A helical minibinder against a DUF4440 domain protein

The target is a DUF4440 domain-containing protein from Acidobacteriota: MRKRIASVCVLAVLLACRADNPEAQVRKAFEACRVAVEAGDATAAMAPLDPAFRGPEGMDRATARFFLMGTFRQGKVGVTEVRNEVAVQGSEAIQAVDLILTSHGGGLLPQDATQRSFRLTWRKRQGEWLLQSVQSL

The starting binder has 69 residues in three helices: MAEELEEYVRFFKRYSKKNPRFKPVAEEMEKLIEAAKNAGASSDELKEVRKLLNRAFFNFFFGSSERRR

Co-folded model of the target and the binder:
């Protein structure tokens, strides 16, 4: 009796779960990173990084992990979004962010608070948005 | 604390092979670590060295954004 009703409900849930807004998917992936950084969780912050990730000055995943772990040993970092623009084209996305970075403990930043702008490039692979690059602006 | 500084030295050597532009920074930081160890730096002094090392990373990777304004 419930096969046809269950099928319609599953299809409706699958359609809703597919999310017709890839921009929202990218923003969710970025937010998970931001939260992980504030939590001092290097593993969680690294999770969306593509294996071929490249940050500023050619920073790779291993370098990013070492930097984050060293940073978190010094103190807590706050990440506040001032601007966050996302443009999606197919399986790629470009994100421009203005962030206020705050530091307690003084080991990471030249100042207690500083504003930095970044361009992030994302690529969707196997249903997941992975961070391909970060460029300082 | 001393073990953490050795992790930095090992990482600097590996990363300098991948990015030669980092080599001058790595050499200066390795000299700082060695000087601190040779001087018998206290635990507090080693913490300051670690802060300088991490700040050098930050400036190398992110300092160029200020120069690109």

The site centers on a target helix bearing Thr63, Phe66, Phe67, Gly70, Thr71, Arg73 and Gln74. Beside it lie a loop from Pro56 to Asp60, which includes the acidic Glu57, and strands carrying Arg116, Phe118 and Ser136. The binder meets this surface mainly with its first and third helices. All structures and binding effects here are computed, not observed. Each design is made from the best so far, the incumbent, and compared with it. Mutations always refer to the binder.

The first design combines Tyr15Ser and Lys51Thr. Tyr15 hydrogen-bonds to the backbone of target Glu57 and packs on Thr63, while Lys51 only grazes target Gln74, Gly105 and Gly107. The predicted verdict is neutral, and the starting binder remains the incumbent. Ser15 loses the hydrogen bond, and Thr51 stays peripheral. Binder Phe57 gains packing on target Thr63, which may offset the lost ring.

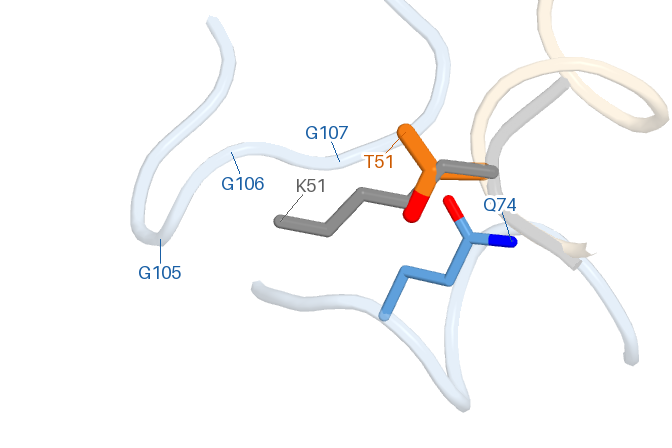
Lys51Thr near target Gln74 and Gly105 to Gly107, with the old side chain gray, the new one orange and the target blue. Throughout, dashed lines are the polar contacts of just the one model drawn; the text counts only contacts that most of the models share.

The next design carries Glu4Ala, Tyr8Val and Phe62Tyr. Glu4 forms a salt bridge with target Arg73, Tyr8 rests on target Phe66, and Phe62 lies against target Pro56, Phe67 and Phe118. Placed in the incumbent, these mutations shift predicted binding unfavorably. No reliable pose emerges, so the cause is uncertain. Valine may be too short to cover Phe66, or the added hydroxyl may suit nonpolar surroundings poorly.

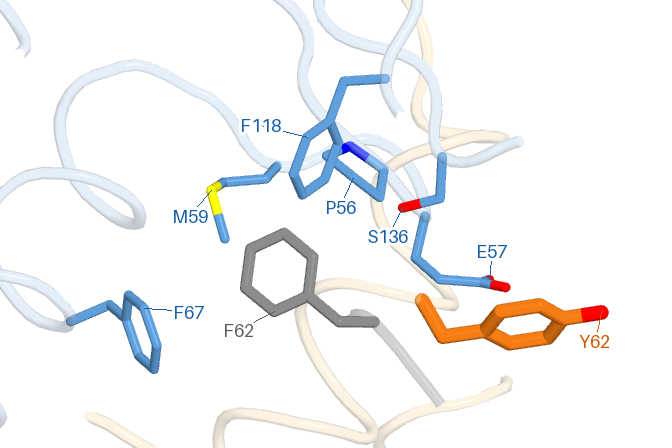
Phe62Tyr, laid onto the incumbent's pose, near target Pro56, Phe67 and Phe118.

Tyr8Met, Phe11Tyr and Ser65Glu come together. Tyr8 and Phe11 share target Phe66, Phe11 also packs on Thr63, and binder Ser65 brushes target Arg116. The change is predicted to hurt binding, and the variant cannot be placed with confidence. Disturbing both rings around target Phe66 is a plausible cause, although the glutamate may contribute.

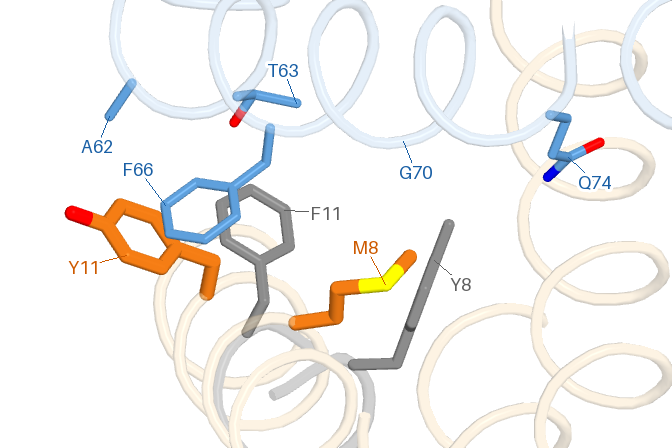
Phe11Tyr and Tyr8Met near target Thr63, Phe66 and Gly70.

Another design introduces Arg21Asn, Asn54Gln and Phe61Tyr. Arg21 pairs with target Glu57, Asn54 hydrogen-bonds to target Thr71, and Phe61 packs on target Glu57, Met59 and Thr63. As a result of the three, predicted affinity decreases, and the pose is uncertain. Asparagine cannot form the salt bridge, glutamine moves the amide, and tyrosine may crowd the target loop. Any of these could matter.

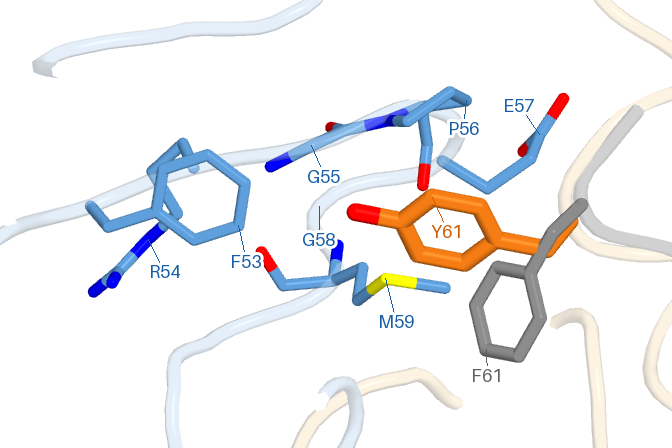
Phe61Tyr, laid onto the incumbent's pose, beside the target stretch from Phe53 to Met59.

Arg10Ser is paired with Phe61Leu. Arg10 has no lasting contact, whereas Phe61 lies against the target loop and Thr63. This variant is predicted to be strongly affinity-enhancing and becomes the incumbent. Ser10 also stays clear of the target, while Leu61 keeps target Met59 and exchanges Glu57 and Thr63 for Phe67. A smaller, branched hydrocarbon probably fits between Met59 and Phe67 better than a flat ring, though the two mutations are not tested apart.

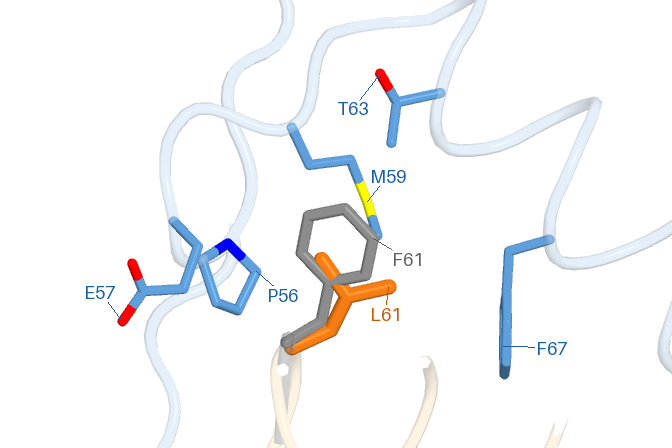
Phe61Leu among target Pro56, Glu57, Met59, Thr63 and Phe67.

Glu4Val and Glu7Asp alter the first helix. In the incumbent, Glu4 packs on target Arg73 and Glu7 just reaches target Phe66. This binder is expected to bind more strongly, and both mutations are carried forward. Val4 makes no regular contact, but Asp7 packs on Phe66 and forms a salt bridge with Arg73. The shorter acid may present its charge better to that arginine.

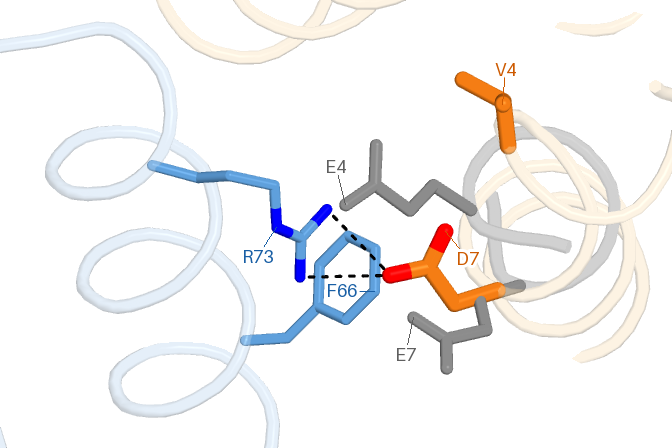
Glu7Asp and Glu4Val near target Phe66 and Arg73.

The following design makes Asn19Gln, Asn54His and Phe58Ser. Asn19 hydrogen-bonds to the side chain and backbone of target Glu57, and Asn54 to target Thr71 and the Gly107 backbone. Phe58 packs on target Phe67, Leu101, Leu108, Leu109 and Arg116. The computed verdict is stabilizing for binding, and all three enter the incumbent.

His54 now packs on target Phe67, Gly70, Thr71 and Gln74, and hydrogen-bonds to both the side chain and backbone of Thr71. Gln19 keeps only the backbone bond, and Ser58 hardly meets the target. Binder Asp7 loses its packing on target Phe66, and binder Lys51 its contacts with target Gly105 and Gly106. Histidine, a flat ring with polar nitrogens, plausibly outweighs these losses by suiting a partly polar helix face, but its share is not isolated.

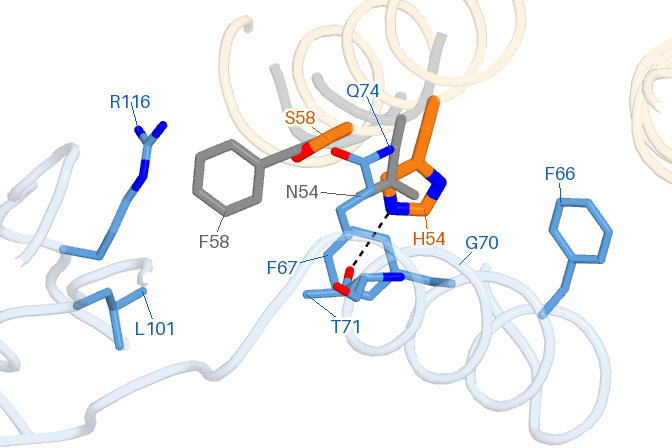
Asn54His and Phe58Ser near target Phe67, Gly70, Thr71, Gln74, Leu101 and Arg116.

Ser16Ala and Arg67Met replace binder residues that have no steady hold on the target. In the incumbent, they shift modelled binding sharply for the worse. Neither new side chain engages the target, so the contacts do not explain the loss.

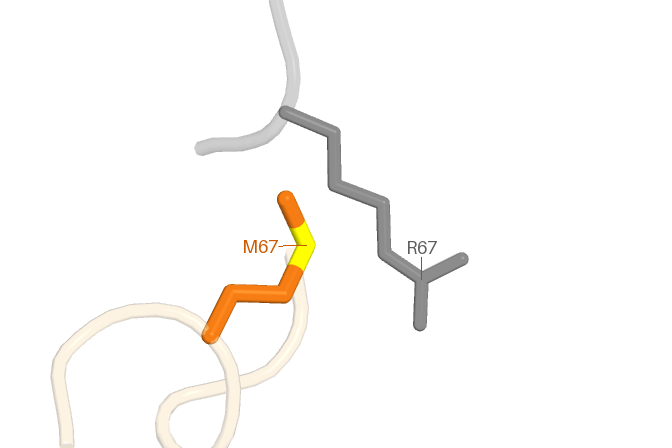
Arg67Met, with the old binder laid onto the new pose and no target residue close enough to draw.

Tyr8Arg, Leu61Glu and Arg69Ile are tried together. Tyr8 packs on target Phe66 and now hydrogen-bonds to Arg73, Leu61 sits on target Met59 and Phe67, and Arg69 is free of the target. The change is predicted to hurt binding badly, leaving no trustworthy pose. Both interface mutations put charge against nonpolar partners, and each also risks repulsion: Arg8 from target Arg73, and Glu61 from target Glu57.

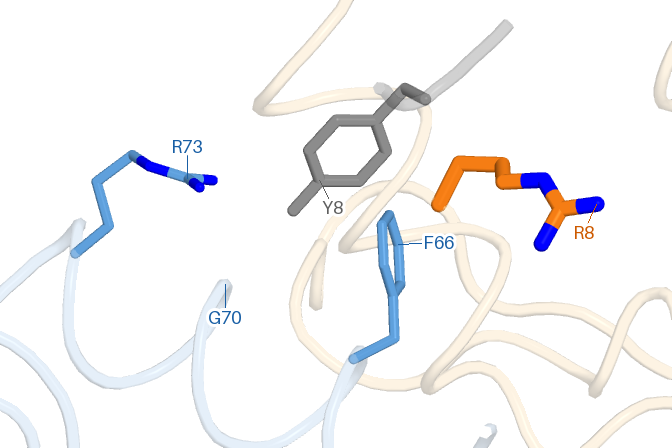
Tyr8Arg, laid onto the incumbent's pose, near target Phe66, Gly70 and Arg73.

The next pair is Lys18Arg and Val25Thr. Lys18 forms a salt bridge with target Asp60, and Val25, in the second helix, makes no consistent target contact. Predicted affinity falls steeply, and the binder finds no dependable placement. Arginine preserves the charge, so the lost pose has no obvious interface cause. A polar threonine might instead unsettle the packing of the binder's own helices.

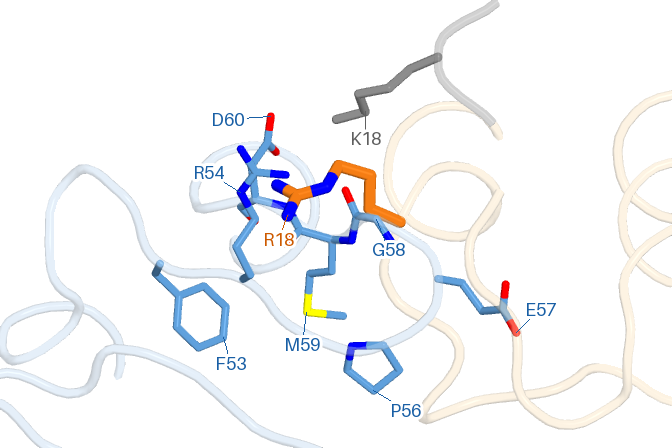
Lys18Arg, laid onto the incumbent's pose, near target Glu57, Gly58, Met59 and Asp60.

A further design has Arg21Thr, Phe62Leu and Arg69Gln. Arg21 bridges to target Glu57, Phe62 contacts target Pro56, Phe67 and Phe118, and Arg69 has no fixed partner. The variant is predicted to be strongly affinity-lowering. The pose shifts, and none of the new residues keeps a contact. The salt bridge and the aromatic ring probably help hold the binder in register, though their roles cannot be separated here.

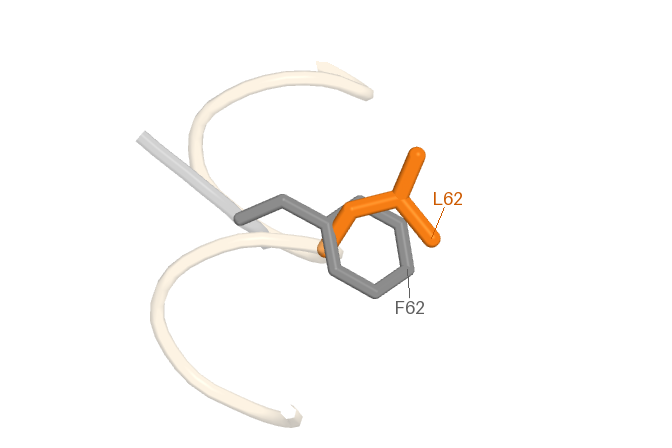
Phe62Leu, with the old binder laid onto the new pose and no target residue close enough to draw.

Ser65Ala and Glu66Lys change the end of the third helix, where Ser65 packs on target Ser136 and Glu66 pairs with target Arg116. This binder is expected to bind about as strongly as the incumbent, which stays. Ala65 only skims Ser136, Lys66 loses the salt bridge, and binder Asp7 regains packing on target Phe66. That even a charge reversal is tolerated suggests this edge contributes little.

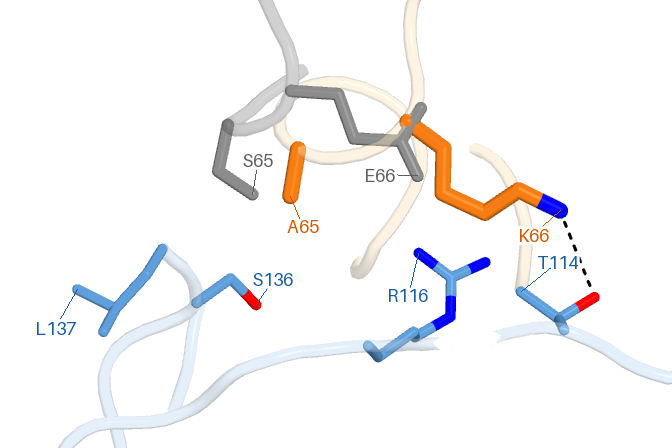
Glu66Lys and Ser65Ala near target Thr114, Arg116, Ser136 and Leu137.

Lys18Arg returns, now with Glu34Asp. Lys18 is the partner of target Asp60, and Glu34 has no stable target contact. The predicted verdict is neutral, and neither mutation is kept. Arg18 retains the salt bridge and adds a hydrogen bond to target Thr63, while Asp34 stays out of the interface. Either base appears to serve, which points to Val25Thr, or its combination with Arg18, as the source of the earlier loss.

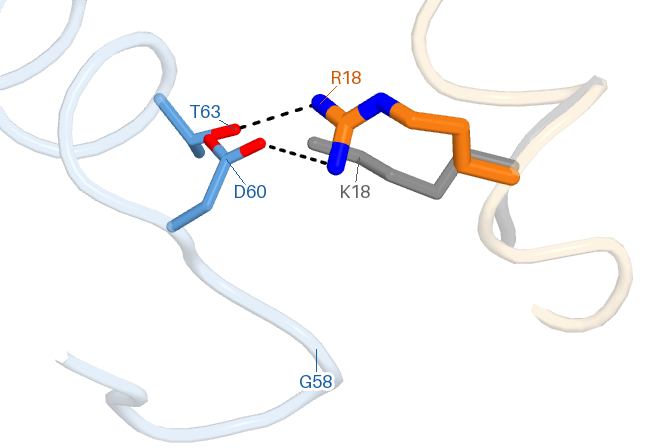
Lys18Arg near target Gly58, Asp60 and Thr63.

Lys47Arg and Gly63Asp affect two third-helix residues without persistent target contacts. Placed in the incumbent, they leave predicted binding about where it was and are not carried forward. Arg47 remains unengaged, while Asp63 forms a salt bridge with target Arg116. An exposed ion pair often gains little over the same charges in water, which may be the case here.

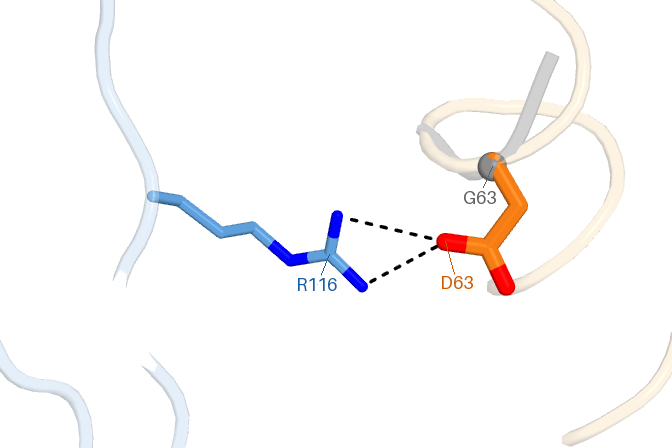
Gly63Asp beside target Arg116.

Tyr8Ile, Phe11Trp and His54Gln all face the target helix. Tyr8 touches target Phe66 and Arg73, Phe11 touches Thr63 and Phe66, and His54 spans Phe67 to Gln74 while bonding to Thr71. The change is predicted to hurt binding greatly, and no pose is credible. Isoleucine and glutamine each give up a ring and tryptophan enlarges one, so the fit may be spoiled in several places.

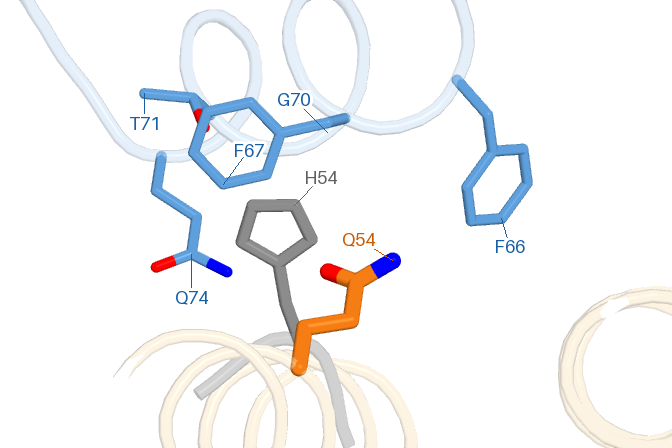
His54Gln, laid onto the incumbent's pose, near target Phe66, Phe67, Gly70, Thr71 and Gln74.

Asp7Ser, Phe11Ile and His54Ser address the same face. Asp7 lightly touches target Phe66 and Arg73, Phe11 packs on target Thr63 and Phe66, and His54 is centered on target Thr71. With these mutations, computed affinity drops sharply, and the placement is unreliable. All three side chains shrink, probably leaving too little surface against the target helix, but no single one can be blamed.

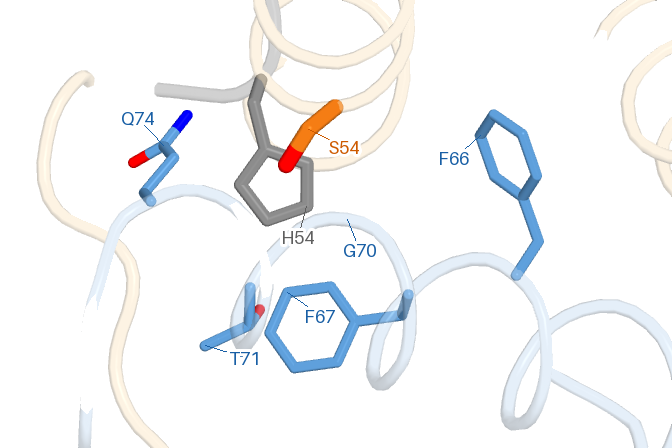
His54Ser near target Phe66, Phe67, Gly70, Thr71 and Gln74.

The best design therefore carries Glu4Val, Glu7Asp, Arg10Ser, Asn19Gln, Asn54His, Phe58Ser and Phe61Leu. It is predicted to bind far better than the start, with a confidently modelled interface: MAEVLEDYVSFFKRYSKKQPRFKPVAEEMEKLIEAAKNAGASSDELKEVRKLLHRAFSNFLFGSSERRR

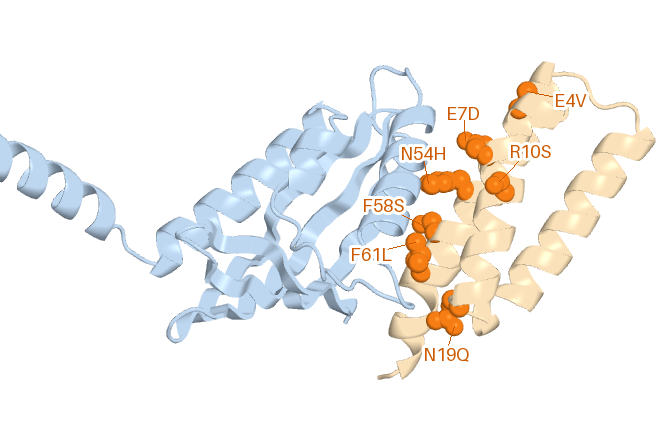
The whole final complex, with the target pale blue, the binder pale orange and side chains that differ from the start as orange spheres.

The predictions favor a nonpolar center with polar contacts around it. Binder Tyr8, Phe11, Phe57 and Phe62 supply rings against target Phe66, Phe67 and their neighbors, and every design altering position 8, 11 or 62 fares worse, though always with other mutations present. Position 61 favors a compact hydrophobe, leucine, against target Met59 and Phe67. Position 54 favors histidine, which both packs and hydrogen-bonds at target Thr71. The acidic target loop calls for positive charge, with binder Arg21 at Glu57 and lysine or arginine at binder position 18 for Asp60.

The predictions allow more freedom elsewhere: the rings at binder positions 15 and 58 appear dispensable, and salt bridges to target Arg116 make little difference. They argue against a charge or hydroxyl at position 61, glutamine or serine at 54, and resizing the central rings. They also advise care away from the interface, since a design that changes only noncontacting residues can still lose much of its predicted affinity.